Client: The target is RNA polymerase-binding protein DksA, a bacterial regulator of transcription. Target sequence: MNLIAQLGLTPYEIQDEEEYMCEDQLAHFKDYLNAWKSHLLSASVHTEGQIQDDAAAIPDANDRASYESNLGFLLKRNGRERKLVARIDKSISEIDVKSYGFCRSCGADIGLKRLEARPVANECIDCKSLAEDAEKV
The binder is an antibody Fv. Starting sequences, VH and VL: VH: EVQLQESGPGLVKPGGSLSLSCAASGFLFEFVAMSWVRQTPERGLEWVAYIVIRGGTTYAPSTVKGRFTVSRDNAKNTLYLQMNSLTSEDTAVYYCAATKAVTDLSASYWGQGTLVTVSS VL: DIQMTQSPASLSASVGDRVTITCRASENILDYLAWYQQKPGKSPKLLVYNADDLYEGVPSRFSGSGSGTDFSLTISSLQPEDFATYYCQHYGVRQYTFGSGTKLEIK

Here is the predicted structure of the unmutated complex.
């Protein structure tokens, strides 16, 4: 099940003669991003409560090592989610100023299909592939 | 070393046409978005054409749309600007510029510029 | 269309001065703003991108700030080589609008 369906939303249906990133398309992706943000913030609140609860019980050296490893995982996950929320907020800001859906590296359309799968994408598939090839060196 | 070198200066009569070229070296040309920017003392800097990587999509402002066409030859590492129906208001220094992805769509590299004069 | 209003149009200052140049966008442009330096007879050079990111090789006395509609470029201690014309530029989606420039002259 893909992300948009997990959030209880449906993919955008293109109408005849729509311009790319018209008001209806922008509104769809804003709803999508806001739903995703709300979902992530819910999960983050739960994780913060678990970290506070877990800190109260550290019995011995082996359990401390296991606790510290698990805490490191939880803190890394929260860090990734905070970065993702920041990216979502940036994408929402781009929608508000009508710059959303265009590649930051070359200015080409990112495309509805790519944005449905990854609504925080800021590069077209060509630029994304080029960046990945450059990193393999 | 990144280098951008525009074709030599041009003189053309009103209503005429001129093609500029920009030879590029020191980077993977096909994978860099390119633009043309012109400058006069009175109007300052003005963007006149933009082409995405590989050469798919082009953009131009309304002041030159339909008269100016940007293209690229990735095998020759060369950017072109075809300018048609020229008027004296098109007299300017023309720069080619390149966008390095880390600076987003800002122009990281500039050529030295070439003077185009449209005069009777 | 987005318009960029740059001020002042010219400015006289002495070596060692702190100088601030401003740029105002007619609409919210987030942080999609660059600053360029241009010396007579030379092409522009990128100083700052994304409003406050210093381009590589640019001296640390240059800094950019702002977001939304109001932006500034500051030179903390003016050097002789800094006398030039400075341009702001919005680089949004399919719009690349330059300010009219600020000529910085030695007093």
């Amino acid at each position: 099940m893909n992300l948009i369906a997990q959030l209880g939303l449906t993919p955008y249906e293109i109408q005849d003669e729509e311009e790319y990133m018209c008001e209806d398309q922008l509104a769809h992706f804003k709803d999508y991003l806001n739903a995703w943000k709300s979902h992530l913030l819910s999960a983050s609140v739960h994780t913060e409560g678990q970290i506070q609860d877990d800190a109260a019980a550290i019995p011995d050296a082996n359990d401390r090592a296991s606790y510290e490893s698990n805490l490191g995982f939880l803190l890394k996950r929260n860090g990734r989610e905070r970065k993702l929320v920041a990216r979502i907020d940036k994408s929402i800001s781009e929608i508000d100023v009508k710059s959303y859906g265009f590649c930051r590296s070359c200015g080409a359309d990112i495309g509805l299909k790519r944005l449905e799968a990854r609504p925080v994408a800021n590069e077209c598939i060509d630029c994304k592939s080029l960046a990945e090839d450059a990193e393999k060196v | 070393e990144v280098q951008l070198q525009e074709s030599g200066p041009g003189l053309v009569k009103p209503g005429g046409s001129l093609s500029l070229s920009c030879a590029a070296s020191g980077f993977l040309f096909e994978f860099v978005a390119m633009s043309w920017v012109r400058q006069t003392p009175e109007r300052g800097l003005e963007w006149v054409a933009y082409i995405v990587i590989r050469g798919g999509t082009t953009y131009a402002p309304s002041t030159v749309k339909g008269r100016f066409t940007v293209s690229r030859d990735n095998a020759k590492n060369t950017l072109y600007l075809q300018m048609n129906s020229l008027t004296s208001e098109d007299t300017a220094v023309y720069y080619c510029a390149a966008t390095k992805a880390v600076t987003d769509l800002s122009a990281s590299y500039w050529g030295q510029g070439t003077l185009v004069t449209v005069s009777s | 269309d987005i318009q960029m209003t740059q001020s002042p149009a010219s400015l006289s200052a002495s070596v060692g001065d702190r100088v601030t140049i401003t740029c105002r966008a007619s609409e919210n442009i987030l942080d999609y703003l660059a600053w360029y330096q241009q010396k007579p007879g030379k092409s522009p050079k990128l100083l700052v991108y994304n409003a406050d990111d210093l381009y590589e090789g640019v001296p640390s006395r240059f800094s950019g700030s702002g977001s939304g509609t109001d932006f500034s470029l500051t030179i903390s201690s003016l050097q002789p080589e800094d006398f030039a014309t400075y341009y702001c530029q919005h680089y949004g989606v399919r719009q690349y609008t330059f300010g009219s420039g600020t000529k910085l002259e030695i007093k």
Which part of the target does the Fv sit on, and how firm is that picture?

Consultant: It sits where loops meet helix ends. The loops run from Lys98 to Asp109 and through Glu123 and Cys124; the helices supply Ser93, Glu94, Val97, Asp126, Cys127, Leu130 and Ala131. The surface is mixed: greasy patches at Val97, Phe102, Cys106 and Leu130, positive charge at Arg104, negative charge at Glu94, Asp109, Glu123 and Asp126. VH covers Cys106 and Leu130, while VL covers Ser93 to Val97 and Phe102. Numbering is sequential along each chain. All structures and binding effects here are computed inferences, not observations.

Client: The first round makes one mutation in CDR-H3, VH p.Val102Lys. What does it do?

Consultant: It ranks better than the starting design and becomes the template. The contacts don't say why: neither Val102 nor Lys102 has a steady partner on the target. The one gain is elsewhere, where VH Val52 now also touches target Gly107.

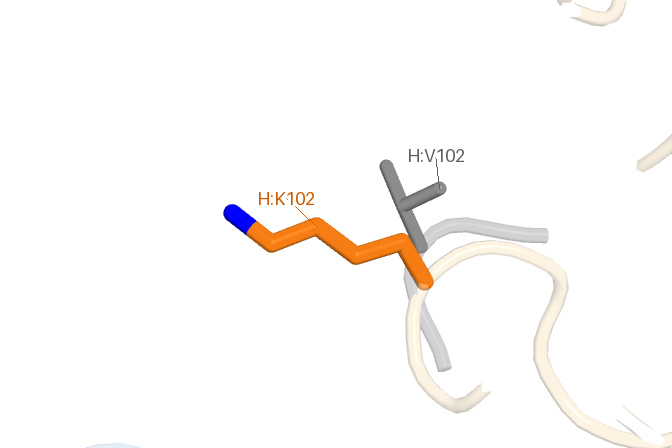
Close-up of VH p.Val102Lys, old side chain gray and new one orange; no target residue (blue) is close enough to be drawn. Dashes in these pictures mark polar contacts in a single prediction; the discussion ignores those that don't recur across predictions.

Client: The next round joins VH p.Tyr59Phe/VH p.Asp104Glu/VL p.Leu30Phe, in CDR-H2, CDR-H3 and CDR-L1. How does it fare?

Consultant: Predicted binding is weaker, so the template stands. VH Tyr59 loses its hydrogen bond to the backbone of target Gly107, as expected when Phe lacks the hydroxyl. VH Glu104 still touches target Arg104 but no longer forms Asp104's salt bridge. VL Phe30 keeps Ser93 and Glu94 but gives up Val97. The three losses can't be ranked against each other.

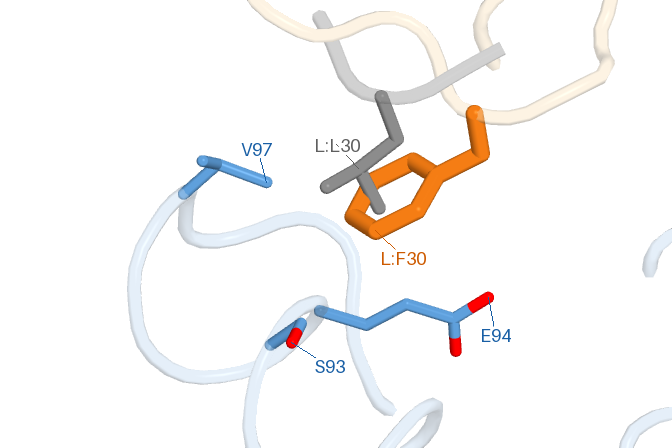
Close-up of VL p.Leu30Phe with target Ser93, Glu94 and Val97.

Client: Take VH p.Tyr59Thr/VH p.Leu105Met/VL p.Leu30Val, at two of those positions plus CDR-H3 residue 105.

Consultant: This combination ranks far worse and is dropped. VH Thr59 makes no steady contact, so the bond to Gly107 goes again. VH Leu105 lies against target Arg104 and Cys106; Met105 shifts to Gly107, though its backbone bond to Arg104 survives. VL Val30 touches Lys90 and Ser93 but not Glu94 or Val97, perhaps because its side chain is shorter. No single mutation can be blamed.

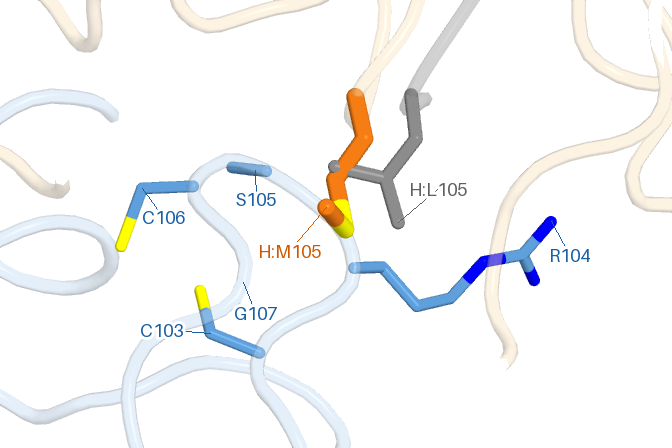
Close-up of VH p.Leu105Met with target Cys103, Arg104, Ser105, Cys106 and Gly107.

Client: Now VL p.Leu30Ile alone, in CDR-L1. Leu and Ile are equally large and equally greasy. What is the prediction?

Consultant: The mutation is expected to hurt. Ile30 keeps all of Leu30's neighbors, Ser93, Glu94 and Val97, and adds Lys90, so the local contacts don't account for the drop. The visible loss is distant: VH Tyr59 no longer bonds to the Gly107 backbone. Since nothing else changes, the result does belong to this mutation, and Leu30 stays in the template.

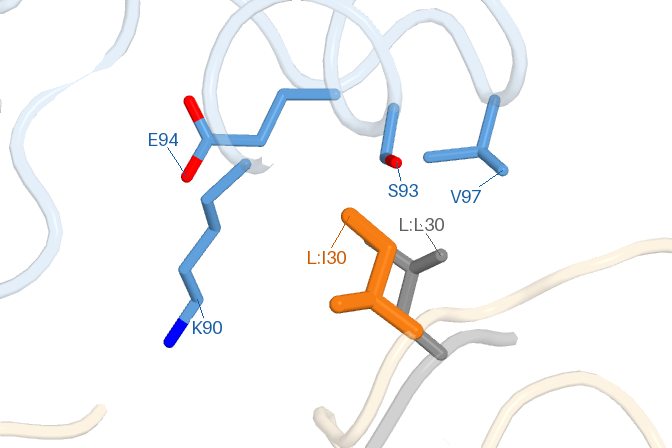
Close-up of VL p.Leu30Ile with target Lys90, Ser93, Glu94 and Val97.

Client: What about a round that changes charge at three sites: VH p.Arg54Glu/VL p.Leu30Arg/VL p.Val93Asp, in CDR-H2, CDR-L1 and CDR-L3?

Consultant: It is predicted to weaken binding severely, and the model can't place any of the three new side chains with confidence. In the template, VH Arg54 pairs with target Asp126, VL Leu30 lies on Ser93, Glu94 and Val97, and VL Val93 lies on Phe102. One likely contributor is VH Glu54, which would bring negative charge toward negative Asp126. The separate shares remain unknown.

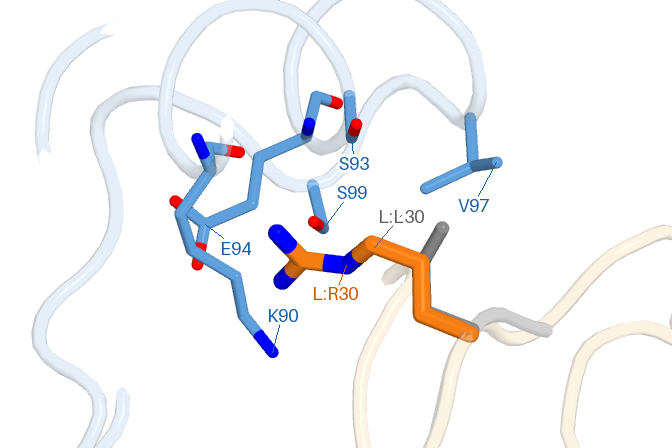
Close-up of VL p.Leu30Arg, laid onto the earlier design's pose, with target Lys90, Ser93, Glu94, Val97 and Ser99.

Client: Back to CDR-H3 with VH p.Thr103Gly/VH p.Asp104Ser. Asp104 holds a salt bridge to target Arg104. What follows?

Consultant: The pair is predicted to boost binding and becomes the new template, even though that salt bridge disappears. VH Ser104 instead forms a backbone-to-backbone hydrogen bond with target Arg104, and Gly103 comes into light contact with Arg104 and Ser105, where Thr103 had no steady contact. Smaller side chains may let the loop's backbone do the work, but the two mutations aren't separated.

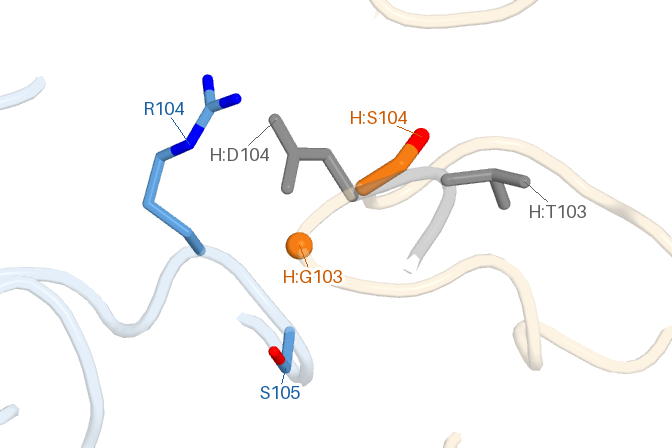
Close-up of VH p.Thr103Gly/VH p.Asp104Ser with target Arg104 and Ser105.

Client: With Gly103 and Ser104 in place, try VH p.Val52Ile/VH p.Arg54Tyr/VH p.Leu105Phe, two in CDR-H2 and one in CDR-H3.

Consultant: The trio ranks worse than the template and isn't kept. VH Ile52 holds Cys106 but loses Ala108. VH Tyr54 still touches Asp126 but, being uncharged, can't replace Arg54's salt bridge. VH Phe105 covers the same Arg104, Cys106 and Gly107 as Leu105. The lost charge pair is a plausible cause, not an isolated one.

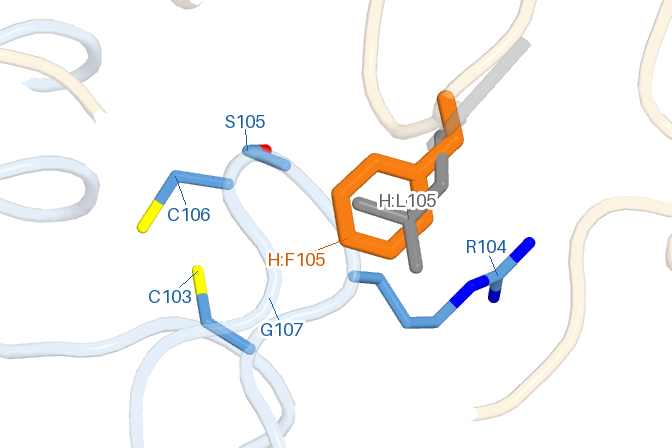
Close-up of VH p.Leu105Phe with target Cys103, Arg104, Ser105, Cys106 and Gly107.

Client: Next come VH p.Ile53Pro/VH p.Gly103Ser/VL p.Arg94Val, spread over CDR-H2, CDR-H3 and CDR-L3.

Consultant: Predicted binding is about the same, so the template doesn't change. VH Pro53 keeps Ile53's contact with Cys106 but loses Asp126. VH Ser103 gains a backbone hydrogen bond to target Ser105. VL Arg94 only grazes Phe102, and Val94 has no steady contact at all. Gains and losses may cancel, or each may matter little.

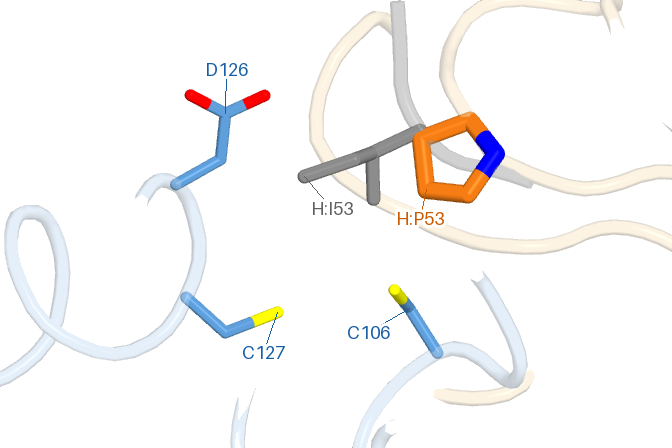
Close-up of VH p.Ile53Pro with target Cys106, Asp126 and Cys127.

Client: And VH p.Ala33Tyr/VH p.Val52Thr/VL p.Asn50Lys? This puts a large residue in CDR-H1, a polar one in CDR-H2 and a charge in CDR-L2.

Consultant: These mutations are expected to hurt badly. VH Tyr33 adds Cys127 to Ala33's contact with Cys106, yet VH Ile53 loses Cys106. VH Val52 touches Cys106 and Ala108, while Thr52 holds neither. VL Asn50 has no steady contact, and Lys50 places positive charge near target Arg104, where repulsion is likely. Which change costs most is unclear.

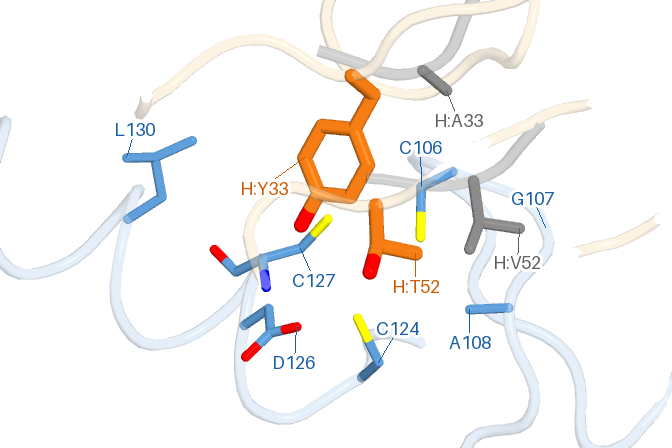
Close-up of VH p.Ala33Tyr/VH p.Val52Thr with target Cys106, Gly107, Ala108, Cys124, Asp126, Cys127 and Leu130.

Client: Consider VH p.Ala33Val/VH p.Gly103Val/VL p.Tyr32Ser. VL Tyr32, in CDR-L1, bonds to target Glu94 and lies against Arg104.

Consultant: The round is predicted to diminish binding. VL Ser32 keeps neither of Tyr32's contacts. VH Val33 still meets Cys106, but neighboring Ile53 leaves Cys106 for Cys127 and Leu130, and Val52 loses Ala108. VH Val103 has no steady contact, and Ser104's backbone bond to Arg104 is lost. A new bond from VL Arg94 to the Gly107 backbone doesn't make up for this. The template holds, with the cause unresolved.

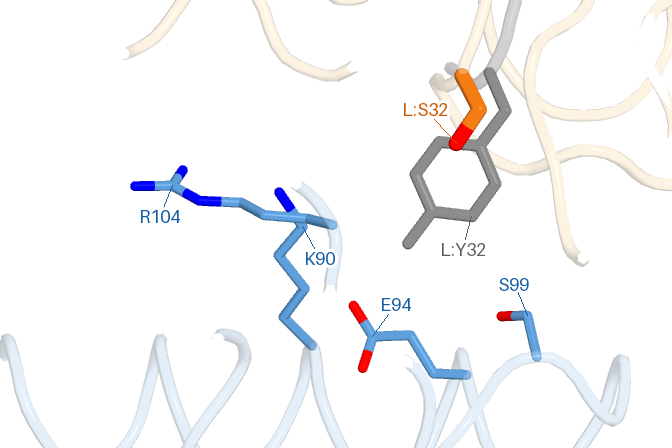
Close-up of VL p.Tyr32Ser with target Lys90, Glu94, Ser99 and Arg104.

Client: A single mutation in CDR-H2: VH p.Arg54Asp. What does reversing that charge do?

Consultant: Predicted binding is weaker. Arg54 touches target Asp126 and forms a salt bridge with it; Asp54 has no steady contact. Two negative charges likely repel, and here no other mutation clouds the reading. Arg54 stays.

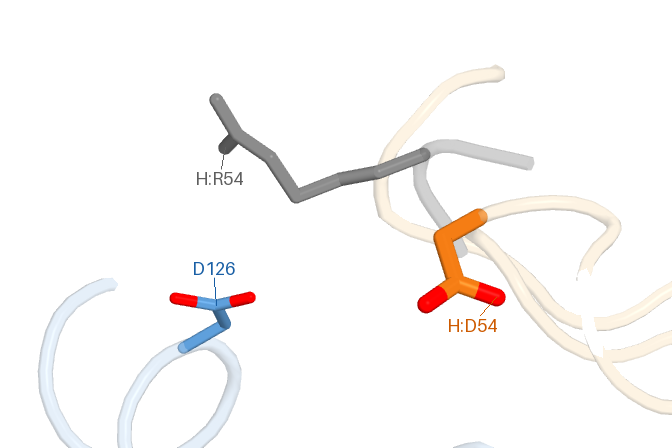
Close-up of VH p.Arg54Asp with target Asp126.

Client: Another single mutation, VL p.Tyr32Ala, removes most of the CDR-L1 side chain. Does the template depend on it?

Consultant: Apparently not: the variant ranks about level with the template, which is retained. Ala32 loses both the hydrogen bond to Glu94 and the contact with Arg104, yet the prediction hardly moves. Those contacts seem to contribute little overall, so a contact in the model isn't proof of importance.

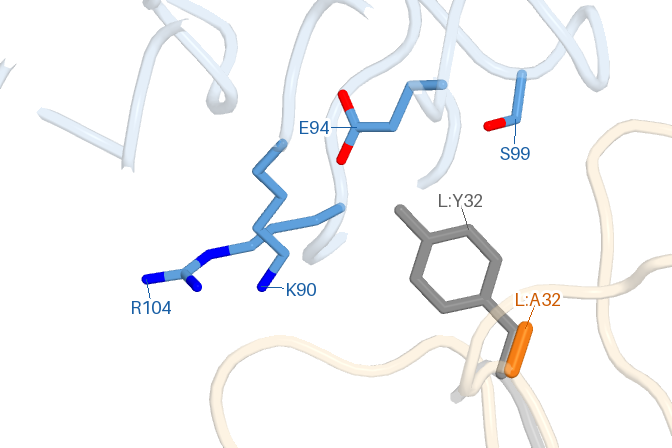
Close-up of VL p.Tyr32Ala with target Lys90, Glu94, Ser99 and Arg104.

Client: How about VH p.Tyr50Asn/VH p.Tyr59Pro/VH p.Gly103Arg, two CDR-H2 tyrosines and the small CDR-H3 residue?

Consultant: The combination ranks worse, despite a new salt bridge between VH Arg103 and target Glu123. VH Tyr50 bonds to the backbone of Cys106 and covers that residue; Asn50 only grazes it. VH Tyr59, in light contact with Gly107 and Asp109, gives way to a Pro with no steady contact. Losing two aromatic side chains may outweigh one charge pair, though the round can't prove it.

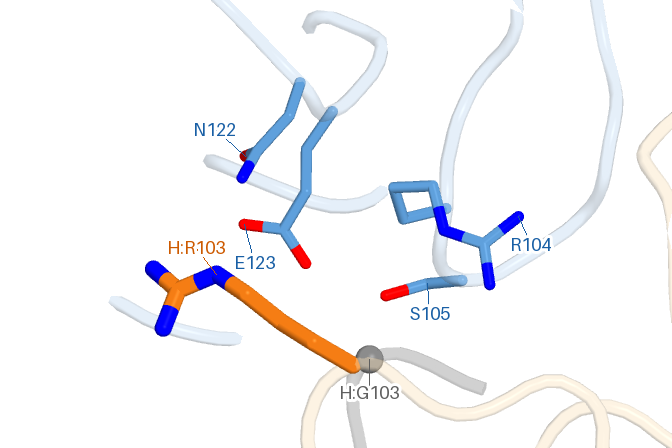
Close-up of VH p.Gly103Arg with target Arg104, Ser105, Asn122 and Glu123.

Client: Then VH p.Phe31Tyr/VL p.Leu30Ala/VL p.Tyr32Thr, one in CDR-H1 and two in CDR-L1.

Consultant: Binding is predicted to be far weaker, and the template remains. VH Tyr31 stays on Leu130, just as Phe31 does. VL Ala30 reaches only Val97, losing Ser93 and Glu94, as expected of a much smaller side chain. VL Thr32 has no steady contact, but Ala32 also has none and ranks level. That makes VL position 30 a reasonable suspect, no more.

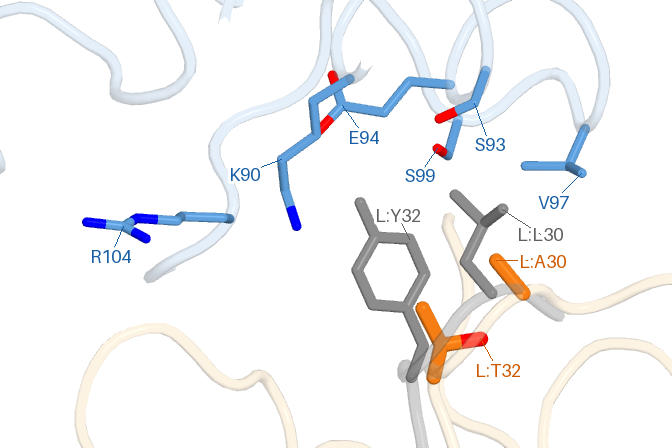
Close-up of VL p.Leu30Ala/VL p.Tyr32Thr with target Lys90, Ser93, Glu94, Val97, Ser99 and Arg104.

Client: VH p.Leu105Phe comes up again, now with VL p.Arg94Lys in CDR-L3. What is the outcome?

Consultant: The pair is expected to hurt. VH Phe105 keeps Arg104 and Gly107 but loses Leu105's contact with Cys106. VL Lys94 has no steady contact, where Arg94 lightly touches Phe102. A rigid aromatic ring may suit this spot less well than a flexible chain, but Lys94 could share the blame. Leu105 and Arg94 remain.

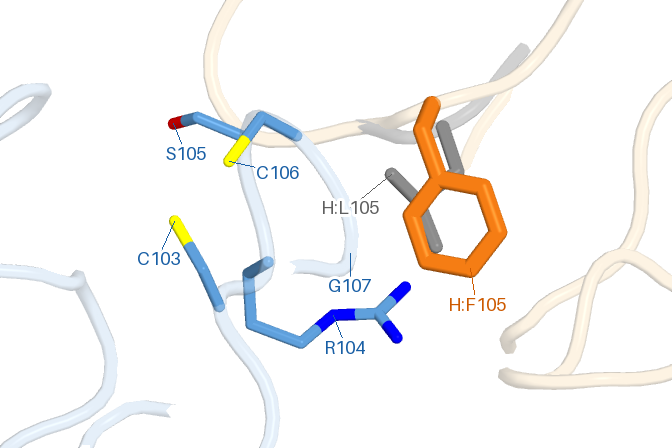
Close-up of VH p.Leu105Phe with target Cys103, Arg104, Ser105, Cys106 and Gly107.

Client: Next, VH p.Ala101Val/VH p.Leu105Met/VL p.Gly92Ala, two in CDR-H3 and one in CDR-L3.

Consultant: This round ranks better, and all three mutations enter the template. VH Met105 holds Cys106 and Gly107 while releasing Arg104. VL Ala92 lightly touches Ser99, and VH Val101, like Ala101, has no steady contact. The larger gains are at unmutated positions: VH Lys102 pairs with target Glu123, VH Gly103's backbone bonds to Ser105, and VL Asp31 pairs with Arg104. The opposite charges fit, but no one mutation earns the credit.

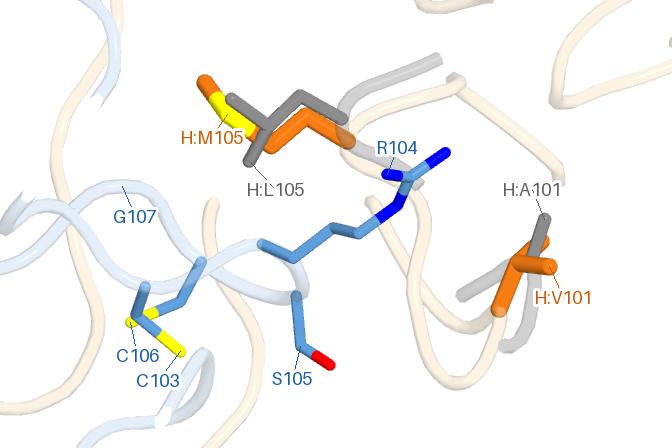
Close-up of VH p.Ala101Val/VH p.Leu105Met with target Cys103, Arg104, Ser105, Cys106 and Gly107.

Client: From this template, what does VH p.Phe31Lys/VH p.Ile53Phe/VH p.Arg54Gly do across CDR-H1 and CDR-H2?

Consultant: It is predicted to weaken binding. VH Lys31 still rests on Leu130. VH Phe53 stays near Asp126 and gains Cys127 but loses Cys106. VH Gly54 has no side chain to pair with Asp126, and VH Tyr59's bond to the Gly107 backbone also goes. Losing Arg54's charge is a likely contributor, in line with the Asp54 result.

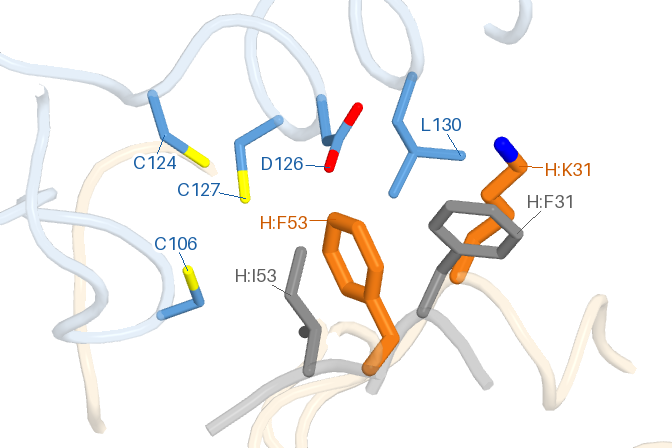
Close-up of VH p.Phe31Lys/VH p.Ile53Phe with target Cys106, Cys124, Asp126, Cys127 and Leu130.

Client: Which design leads once all the rounds are compared?

Consultant: The one carrying VH p.Val102Lys/VH p.Thr103Gly/VH p.Asp104Ser/VH p.Ala101Val/VH p.Leu105Met/VL p.Gly92Ala. It ranks far better than the start, on a predicted interface of moderate confidence. Final sequences, VH and VL: VH: EVQLQESGPGLVKPGGSLSLSCAASGFLFEFVAMSWVRQTPERGLEWVAYIVIRGGTTYAPSTVKGRFTVSRDNAKNTLYLQMNSLTSEDTAVYYCAATKVKGSMSASYWGQGTLVTVSS VL: DIQMTQSPASLSASVGDRVTITCRASENILDYLAWYQQKPGKSPKLLVYNADDLYEGVPSRFSGSGSGTDFSLTISSLQPEDFATYYCQHYAVRQYTFGSGTKLEIK

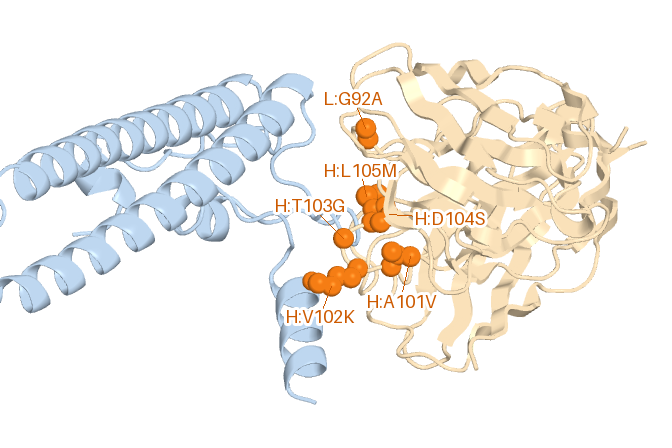
The whole final complex, target pale blue and binder pale orange, with side chains that differ from the start shown as orange spheres.

Client: So what does this target want from a binder?

Consultant: The predictions favor positive charge at VH 54, facing Asp126. Asp54 alone ranks worse, and every round replacing Arg54 loses ground. They also favor Leu at VL 30, against Ser93, Glu94 and Val97: Ile alone ranks worse, and the rounds with Phe, Val, Arg or Ala all fall too, though alongside other mutations.

In CDR-H3, they favor Lys102, Gly103 and Ser104, a short stretch that meets Arg104 and Ser105 largely through its backbone and reaches Glu123 through Lys102. At VH 105, a flexible greasy side chain looks safer than Phe, which sits in two losing rounds. Met105 appears in both a poor round and a winning one, so its value depends on its surroundings or partners.

Around Cys106 and Gly107, keeping VH Ala33, Tyr50, Val52 and Tyr59 is the cautious choice, as is keeping Phe31 on Leu130. Their replacements appear only in losing rounds, but never alone. VH Ile53 is less settled, since Pro sits in a round that ranks level.

On VL, Tyr32 looks dispensable, because Ala ranks about the same. Position 94 is unresolved. Asp31 suits Arg104 by charge but is never varied. The things to avoid are negative charge facing Asp126 and, more tentatively, Lys at VL 50 near Arg104 or Asp at VL 93 beside Phe102.